Single swaps in a nanobody against a DUF177 domain-containing protein

The starting design was a 122-residue nanobody modelled against the strands of a DUF177 domain-containing protein from Campylobacterota. All structures and binding changes were computed, not measured.

Target: MKIVFDKIGSTAKPFELEVRGIQMAGILQKSGYHRVLLDANVYGQLELDCDRCGVTYTSPADYALKLTLSDMFSEDKDDLDIIEFLDGVIDLTYILESEINALKESYHYCSKCDDSDEDFEIEY

Starting design: DVQLVESGGGLVQPGGSLRLSCAASGFISSIPRMGWFRQAPGKEREFIGAIIVEYGVPWYAYSEKGRFTISRDNSKNTLYLQMNSLRPEDTAVYYCAAGTQEYNFLVNPDYWGQGTLVTVSS

The predicted pose of the binder on its target:
């Protein structure tokens, strides 16, 4: 799902999409000079494979996602929530795929393999 | 302290429609999420859908897309569930819920209504 950056005005624009059983629904809204706010919920059942025993299991996703989108290069290097689309086209599928991939990278073991080993770290 | 009161339940024939209402009152200024759940006899309570209160943007359980519509009247603090093309398997107690957080609404909303019974039968 792609949306032209310049078509996002001060009125909140609703959107909804799904990738691999995970849904993202919310709004896009102009929030400043060359800035668009994405304010959404990400939800569904994430399918995972245990790194130790190989069992397929699921984990729920149910969180809020707030991002600033920009069609310009930002010199504000301290804002980790800015995503740049320099071609002026917001790719919501890319954003959701990136969220799913990040979630999958943070899980390693099913509950059976992980119950006594809290030192198996959640990666960032 | 939030109170939720559902209404509009009743007996309806298969293929029919019903509109449920949920009136919210009390300390509602900090309620970012509201939604609908249902529980059929002998089954676990299931999520139907929710709304991002600030924007009026609904989101639904995947299986409920197309038949059910969630909306909110901002001026009345009332949440609606429009149900169309009803089937006998839609027979359940329908619950309105509200969450004080923007997350974990599907698993643990903070406030519940008493429920309204919908029976879909010939």
């Amino acid at each position: 799902m792609k949306i032209v950056f310049d078509k996002i005005g001060s009125t909140a624009k609703p959107f909804e999409l799904e990738v691999r059983g995970i849904q993202m629904a919310g709004i896009l809204q102009k929030s400043g000079y060359h800035r668009v706010l994405l304010d959404a919920n990400v939800y569904g059942q994430l399918e995972l494979d245990c790194d130790r025993c190989g069992v397929t299991y699921t984990s729920p996703a149910d969180y809020a996602l707030k991002l600033t989108l920009s069609d310009m290069f930002s010199e504000d290097k301290d804002d980790l929530d800015i995503i740049e689309f320099l071609d002026g086209v917001i790719d919501l599928t890319y954003i959701l795929e990136s969220e799913i991939n990040a979630l999958k990278e943070s899980y390693h073991y099913c509950s059976k393999c992980d119950d006594s080993d809290e030192d198996f770290e959640i990666e960032y | 302290d939030v109170q939720l009161v559902e209404s509009g339940g009743g007996l309806v024939q298969p293929g029919g429609s019903l509109r449920l209402s949920c009136a919210a009152s009390g300390f509602i200024s900090s309620i970012p999420r509201m939604g609908w759940f249902r529980q059929a006899p002998g089954k676990e309570r299931e999520f139907i859908g929710a709304i991002i209160v600030e924007y009026g943007v609904p989101w639904y359980a995947y299986s409920e897309k197309g038949r059910f519509t969630i909306s909110r009247d901002n001026s009345k603090n009332t949440l609606y569930l429009q149900m169309n093309s009803l089937r006998p398997e839609d027979t359940a107690v329908y619950y309105c819920a509200a969450g004080t957080q923007e997350y974990n609404f599907l698993v643990n909303p903070d406030y519940w209504g008493q429920g309204t019974l919908v029976t879909v039968s010939s």

Numbering is sequential along each chain, not by an antibody scheme. In the binder's CDR2, Y55, V57 and W59 rested on a target surface that included P14, A25, G26, I27 and Y43. In CDR3, the backbone of residues 104 to 106 hydrogen-bonded to target D62. Binder R33 bonded to target N41, while binder K65 and E102 formed salt bridges with target E16 and K66, respectively.

Step 1. After Y103G, the binder showed a predicted gain in affinity over the starting design. The CDR3 tyrosine had only grazed target D62, Y63 and A64, and glycine brushed these and N41. With contacts so similar, the benefit may have come from lower bulk or greater backbone freedom. This variant became the working design.

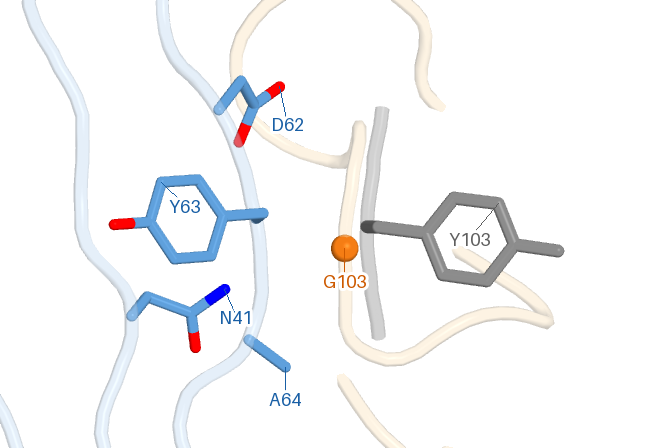
Y103G beside target N41, D62, Y63 and A64, with the old side chain gray, the new one orange and target residues blue. Dashes in these pictures mark polar contacts in a single prediction; the text counts only contacts that most of the models share.

Step 2. L106P, compared with the working design, was predicted to reduce affinity. Leucine had lain against target Y43 and bonded to D62 through its backbone, whereas the variant could not be placed reliably. Proline lacks an amide hydrogen and restricts the backbone, either of which could have disturbed this arrangement.

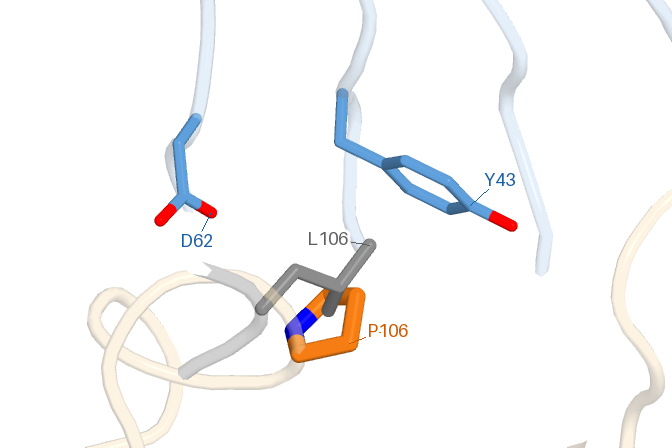
L106P with target Y43 and D62.

Step 3. For the F105R variant, computed affinity fell relative to the working design. Phenylalanine had made a backbone hydrogen bond to target D62, and with arginine the binding mode became uncertain. That bond needs no particular side chain, so the ring may have helped shape CDR3.

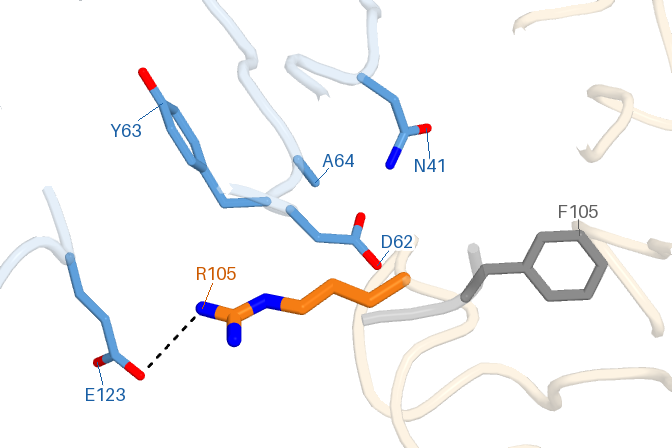
F105R with target N41, D62, Y63, A64 and E123.

Step 4. After G103S, the binder showed a large loss in predicted affinity. Glycine had sat lightly against target N41 and residues 62 to 64, but serine yielded no dependable complex. Since both serine and tyrosine fared worse than glycine, backbone freedom seemed a likelier explanation than size alone.

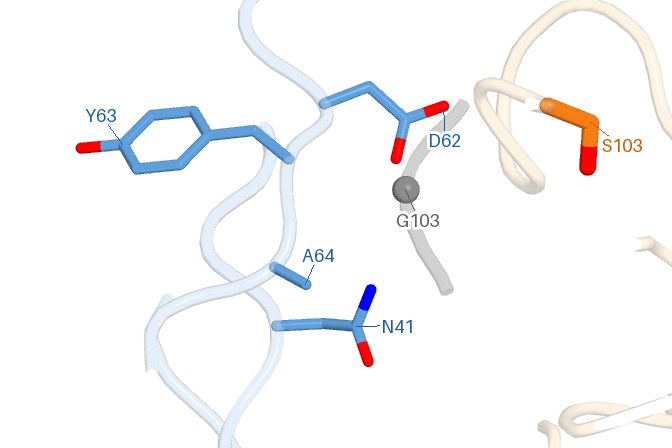
G103S laid onto the earlier design's pose, with target N41, D62, Y63 and A64.

Step 5. L106F was predicted to roughly preserve the working design's affinity. Phenylalanine kept the packing against target Y43 and the backbone bond to D62, and also leaned on D62. The site apparently accepted a larger hydrophobic group without benefiting from it, and leucine was retained.

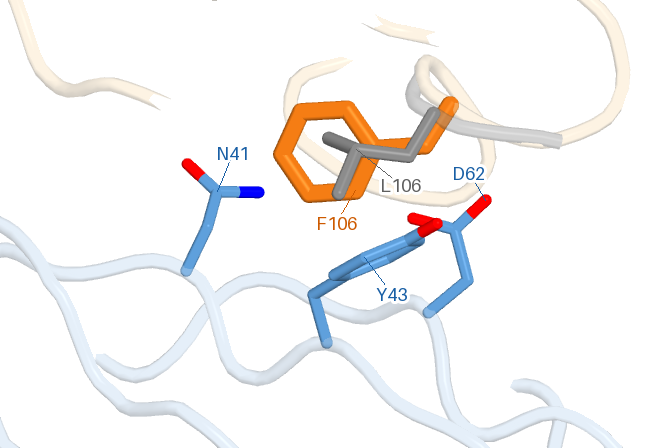
L106F with target N41, Y43 and D62.

Step 6. For the Y55R variant, modelled affinity fell sharply. Tyrosine had covered target A12, I27 and D39 and hydrogen-bonded to D39, while the variant had no convincing placement. Arginine could in principle pair with the aspartate, but a flexible, charged chain probably made a poor substitute for the ring on this partly nonpolar patch.

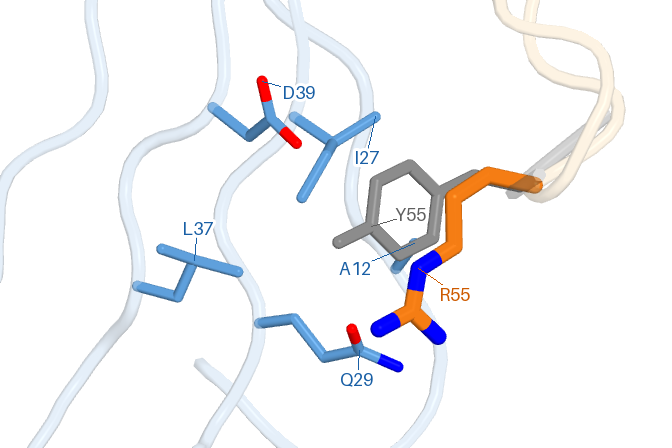
Y55R laid onto the earlier design's pose, with target A12, I27, Q29, L37 and D39.

Step 7. After V107T, the binder gained predicted affinity over the working design. Threonine kept valine's packing and backbone bond with target D62 and added a hydrogen bond to it, plausibly because it offers a hydroxyl in a similar shape. Elsewhere, binder Y62 gained packing and a backbone bond with target Q23, although binder E102 came near the like-charged target D39. The swap was carried forward.

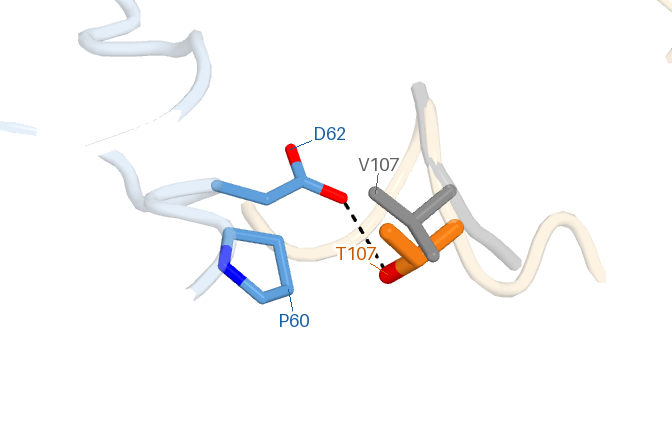
V107T with target P60 and D62.

Step 8. Y55F was predicted to reduce affinity greatly. Tyrosine had contacted target A12, I27 and D39, and without its hydroxyl, which bonded to D39, the model could not settle on a complex. Together with Y55R, this suggested that the position needed both the ring and its polar tip.

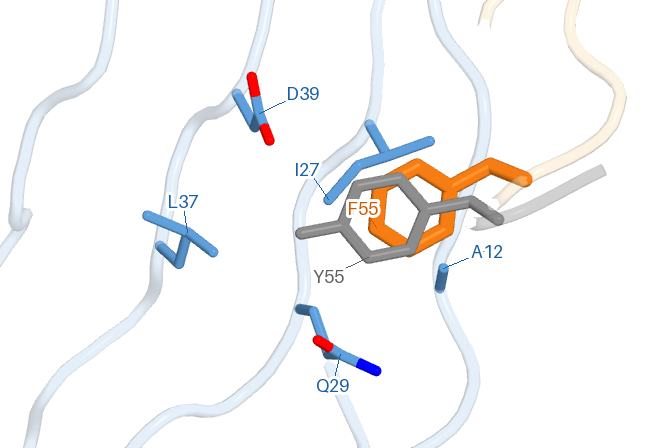
Y55F with target A12, I27, Q29, L37 and D39.

Step 9. For the P109I variant, computed affinity rose. Neither residue touched the target consistently, so replacing the rigid proline may have let CDR3, and with it the binder, resettle. Binder F47, I52 and V57 gained packing against target Y43, A40 and A25, respectively, and binder E54 no longer sat close to the like-charged target D39. Binder V57 lost contact with target I27, and Y55 lost its hydrogen bond to target D39, so that bond alone may not explain the preference for tyrosine. The swap joined the working design.

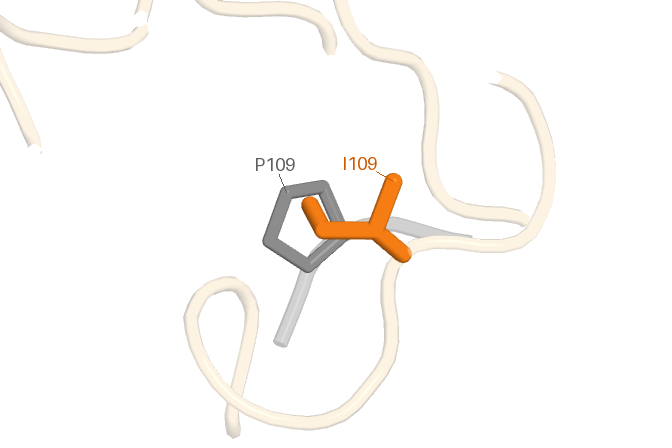
P109I, with no target residue close enough to be drawn.

Step 10. After V57Y, the binder showed a steep loss in predicted affinity. Valine had fitted against target P14, A25 and G26, and the variant could not be positioned with confidence. Tyrosine was probably too bulky for such a close approach to the strands.

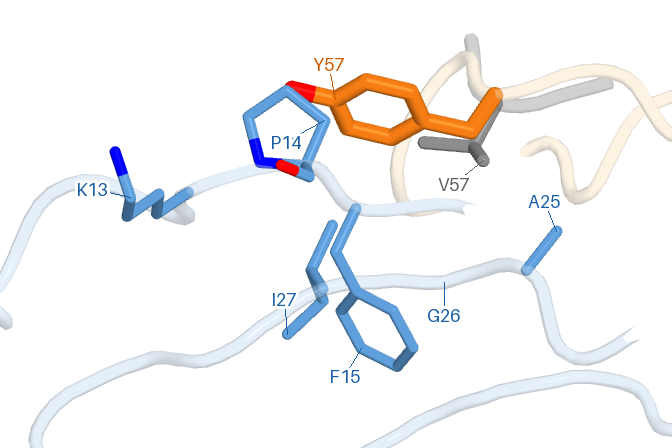
V57Y laid onto the earlier design's pose, with target P14, A25, G26 and their neighbours.

Step 11. T107V, a return to the starting residue, was predicted to reduce affinity. By this stage threonine only skimmed target D62. Valine made no lasting contact, and binder I52 lost its packing against target A40. Threonine's advantage therefore seemed to be partly indirect, and it was kept.

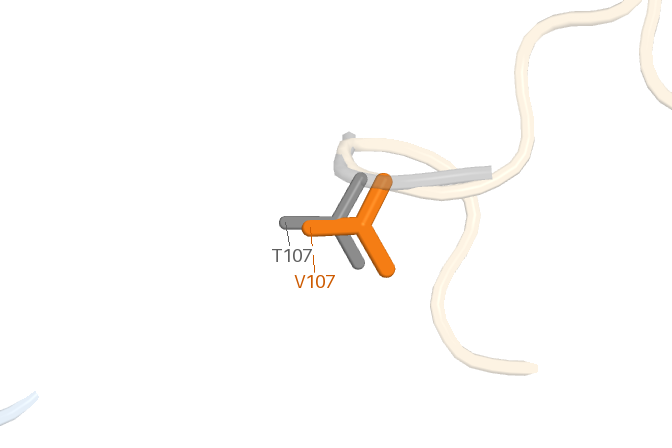
T107V, with no target residue near enough to appear.

Step 12. For the L106Q variant, modelled affinity fell far below that of the working design. Leucine's contacts with target Y43 and D62 gave way to an unreliable placement. Given that phenylalanine had been tolerated, the polar amide was probably a poor partner for the Y43 ring.

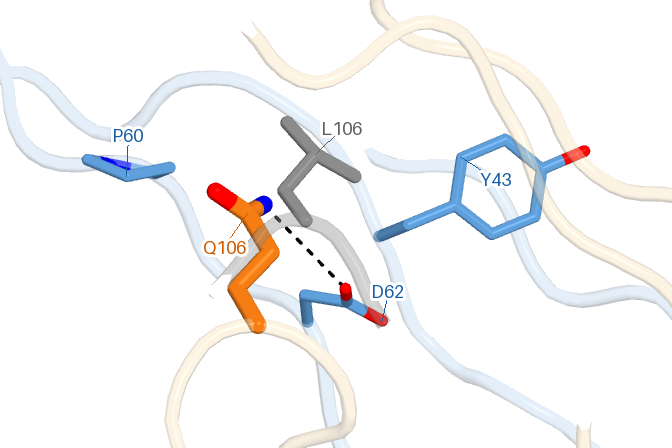
L106Q with target Y43, P60 and D62.

Step 13. After Q101Y, the binder showed a large predicted loss in affinity. Neither residue held a stable contact with the target, although the salt bridge between binder K65 and target E16 disappeared. The local contacts did not explain the result.

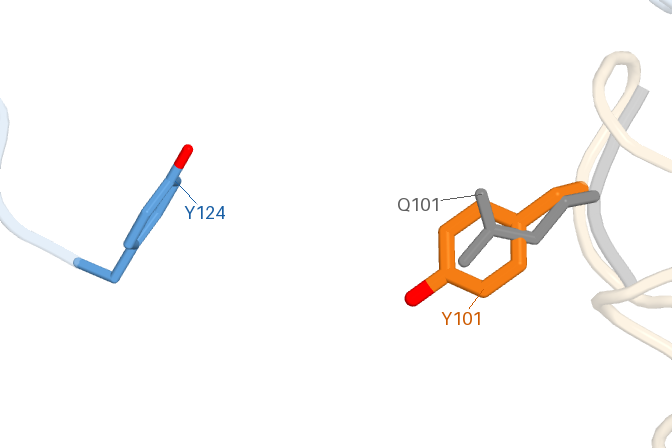
Q101Y with target Y124.

Step 14. Q101N was predicted to leave affinity about level with the working design. Asparagine, like glutamine, made no persistent target contact. This part of CDR3 appeared to tolerate a modest polar amide better than a large ring. Glutamine stayed in place.

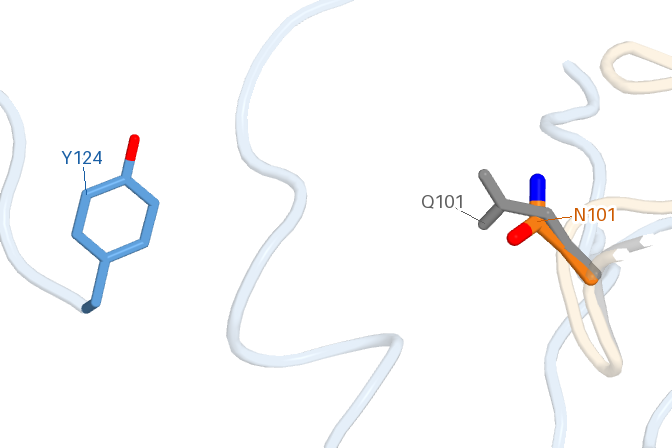
Q101N with target Y124.

Step 15. For the V57D variant, computed affinity dropped steeply. Valine had covered target P14, A25 and G26, whereas aspartate gave no trustworthy complex. Burying a charge against these uncharged residues would be costly, and with V57Y this pointed to a need for a compact, nonpolar side chain.

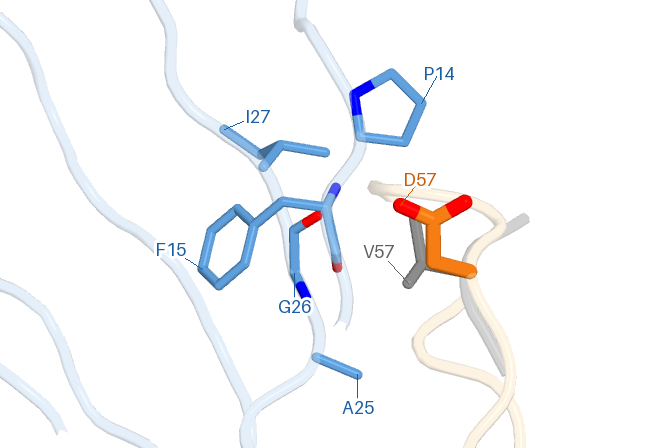
V57D laid onto the earlier design's pose, with target P14, F15, A25, G26 and I27.

Step 16. After F105Y, the binder showed a large loss in modelled affinity. The backbone bond to target D62 survived, but binder I52 and Y55 lost their packing against target A40 and A12, respectively, and binder K65 lost a salt bridge with target E18. The added hydroxyl may have shifted how the whole binder sat.

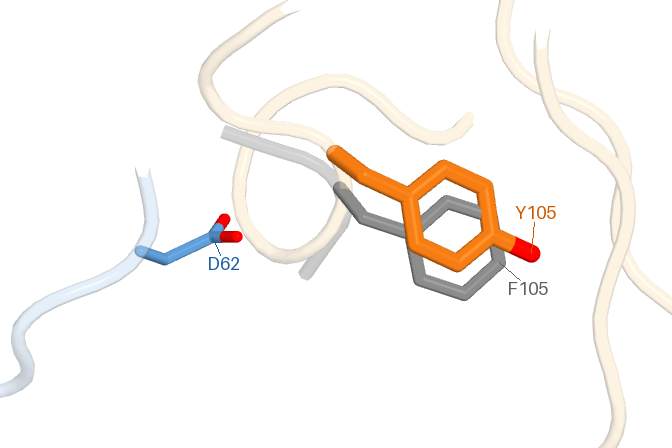
F105Y with target D62.

Step 17. F105W, compared with the working design, was predicted to reduce affinity. Tryptophan kept the backbone bond to target D62, so the contacts offered no explanation. With arginine and tyrosine also disfavored, phenylalanine's size and lack of polarity may have suited the loop best, and it was retained.

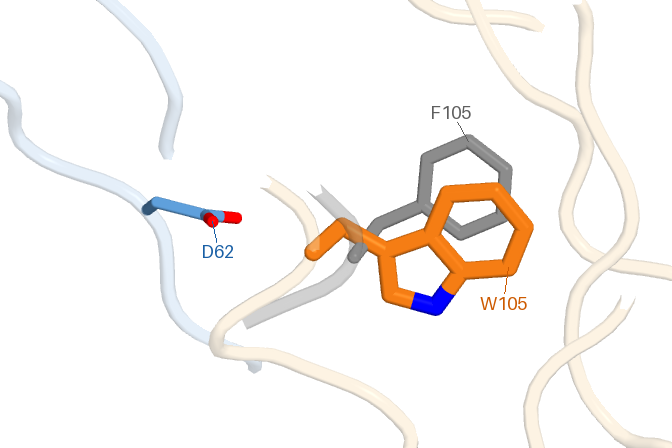
F105W with target D62.

The best design overall was Y103G/V107T/P109I. Its predicted affinity was far better than that of the starting design, and its interface was modelled with moderate confidence.

Final design: DVQLVESGGGLVQPGGSLRLSCAASGFISSIPRMGWFRQAPGKEREFIGAIIVEYGVPWYAYSEKGRFTISRDNSKNTLYLQMNSLRPEDTAVYYCAAGTQEGNFLTNIDYWGQGTLVTVSS

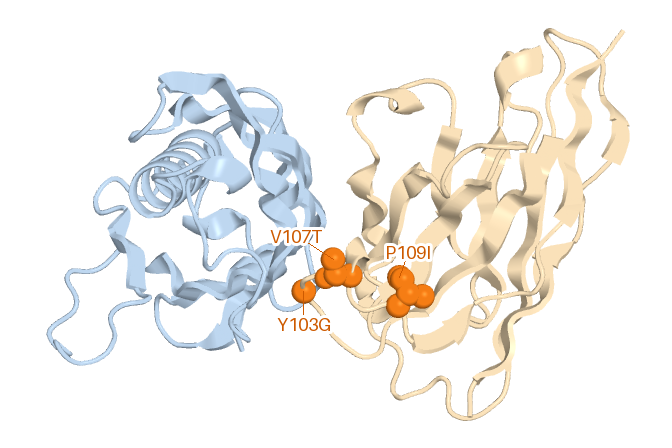
The whole final complex, with the target pale blue, the binder pale orange and the side chains that differ from the start as orange spheres.

The predictions favored a binder that covered the target's strands with CDR2 and held target D62 with the backbone of CDR3 residues 104 to 106. They called for tyrosine at 55 against target A12 and I27, a compact nonpolar valine at 57 against target P14, A25 and G26, phenylalanine at 105, and a hydrophobic leucine or phenylalanine at 106 against target Y43. Binder R33, F47, I52, W59, Y60, K65, E102 and N104 also carried the interface but were never varied.

The predicted gains all arose at CDR3 positions with little or no final target contact: flexible glycine at 103, small polar threonine at 107 and isoleucine in place of proline at 109. The predictions argued against removing the ring or hydroxyl at 55, bulk or charge at 57, a large ring at 101, serine or tyrosine at 103, larger or more polar residues at 105, and proline or glutamine at 106.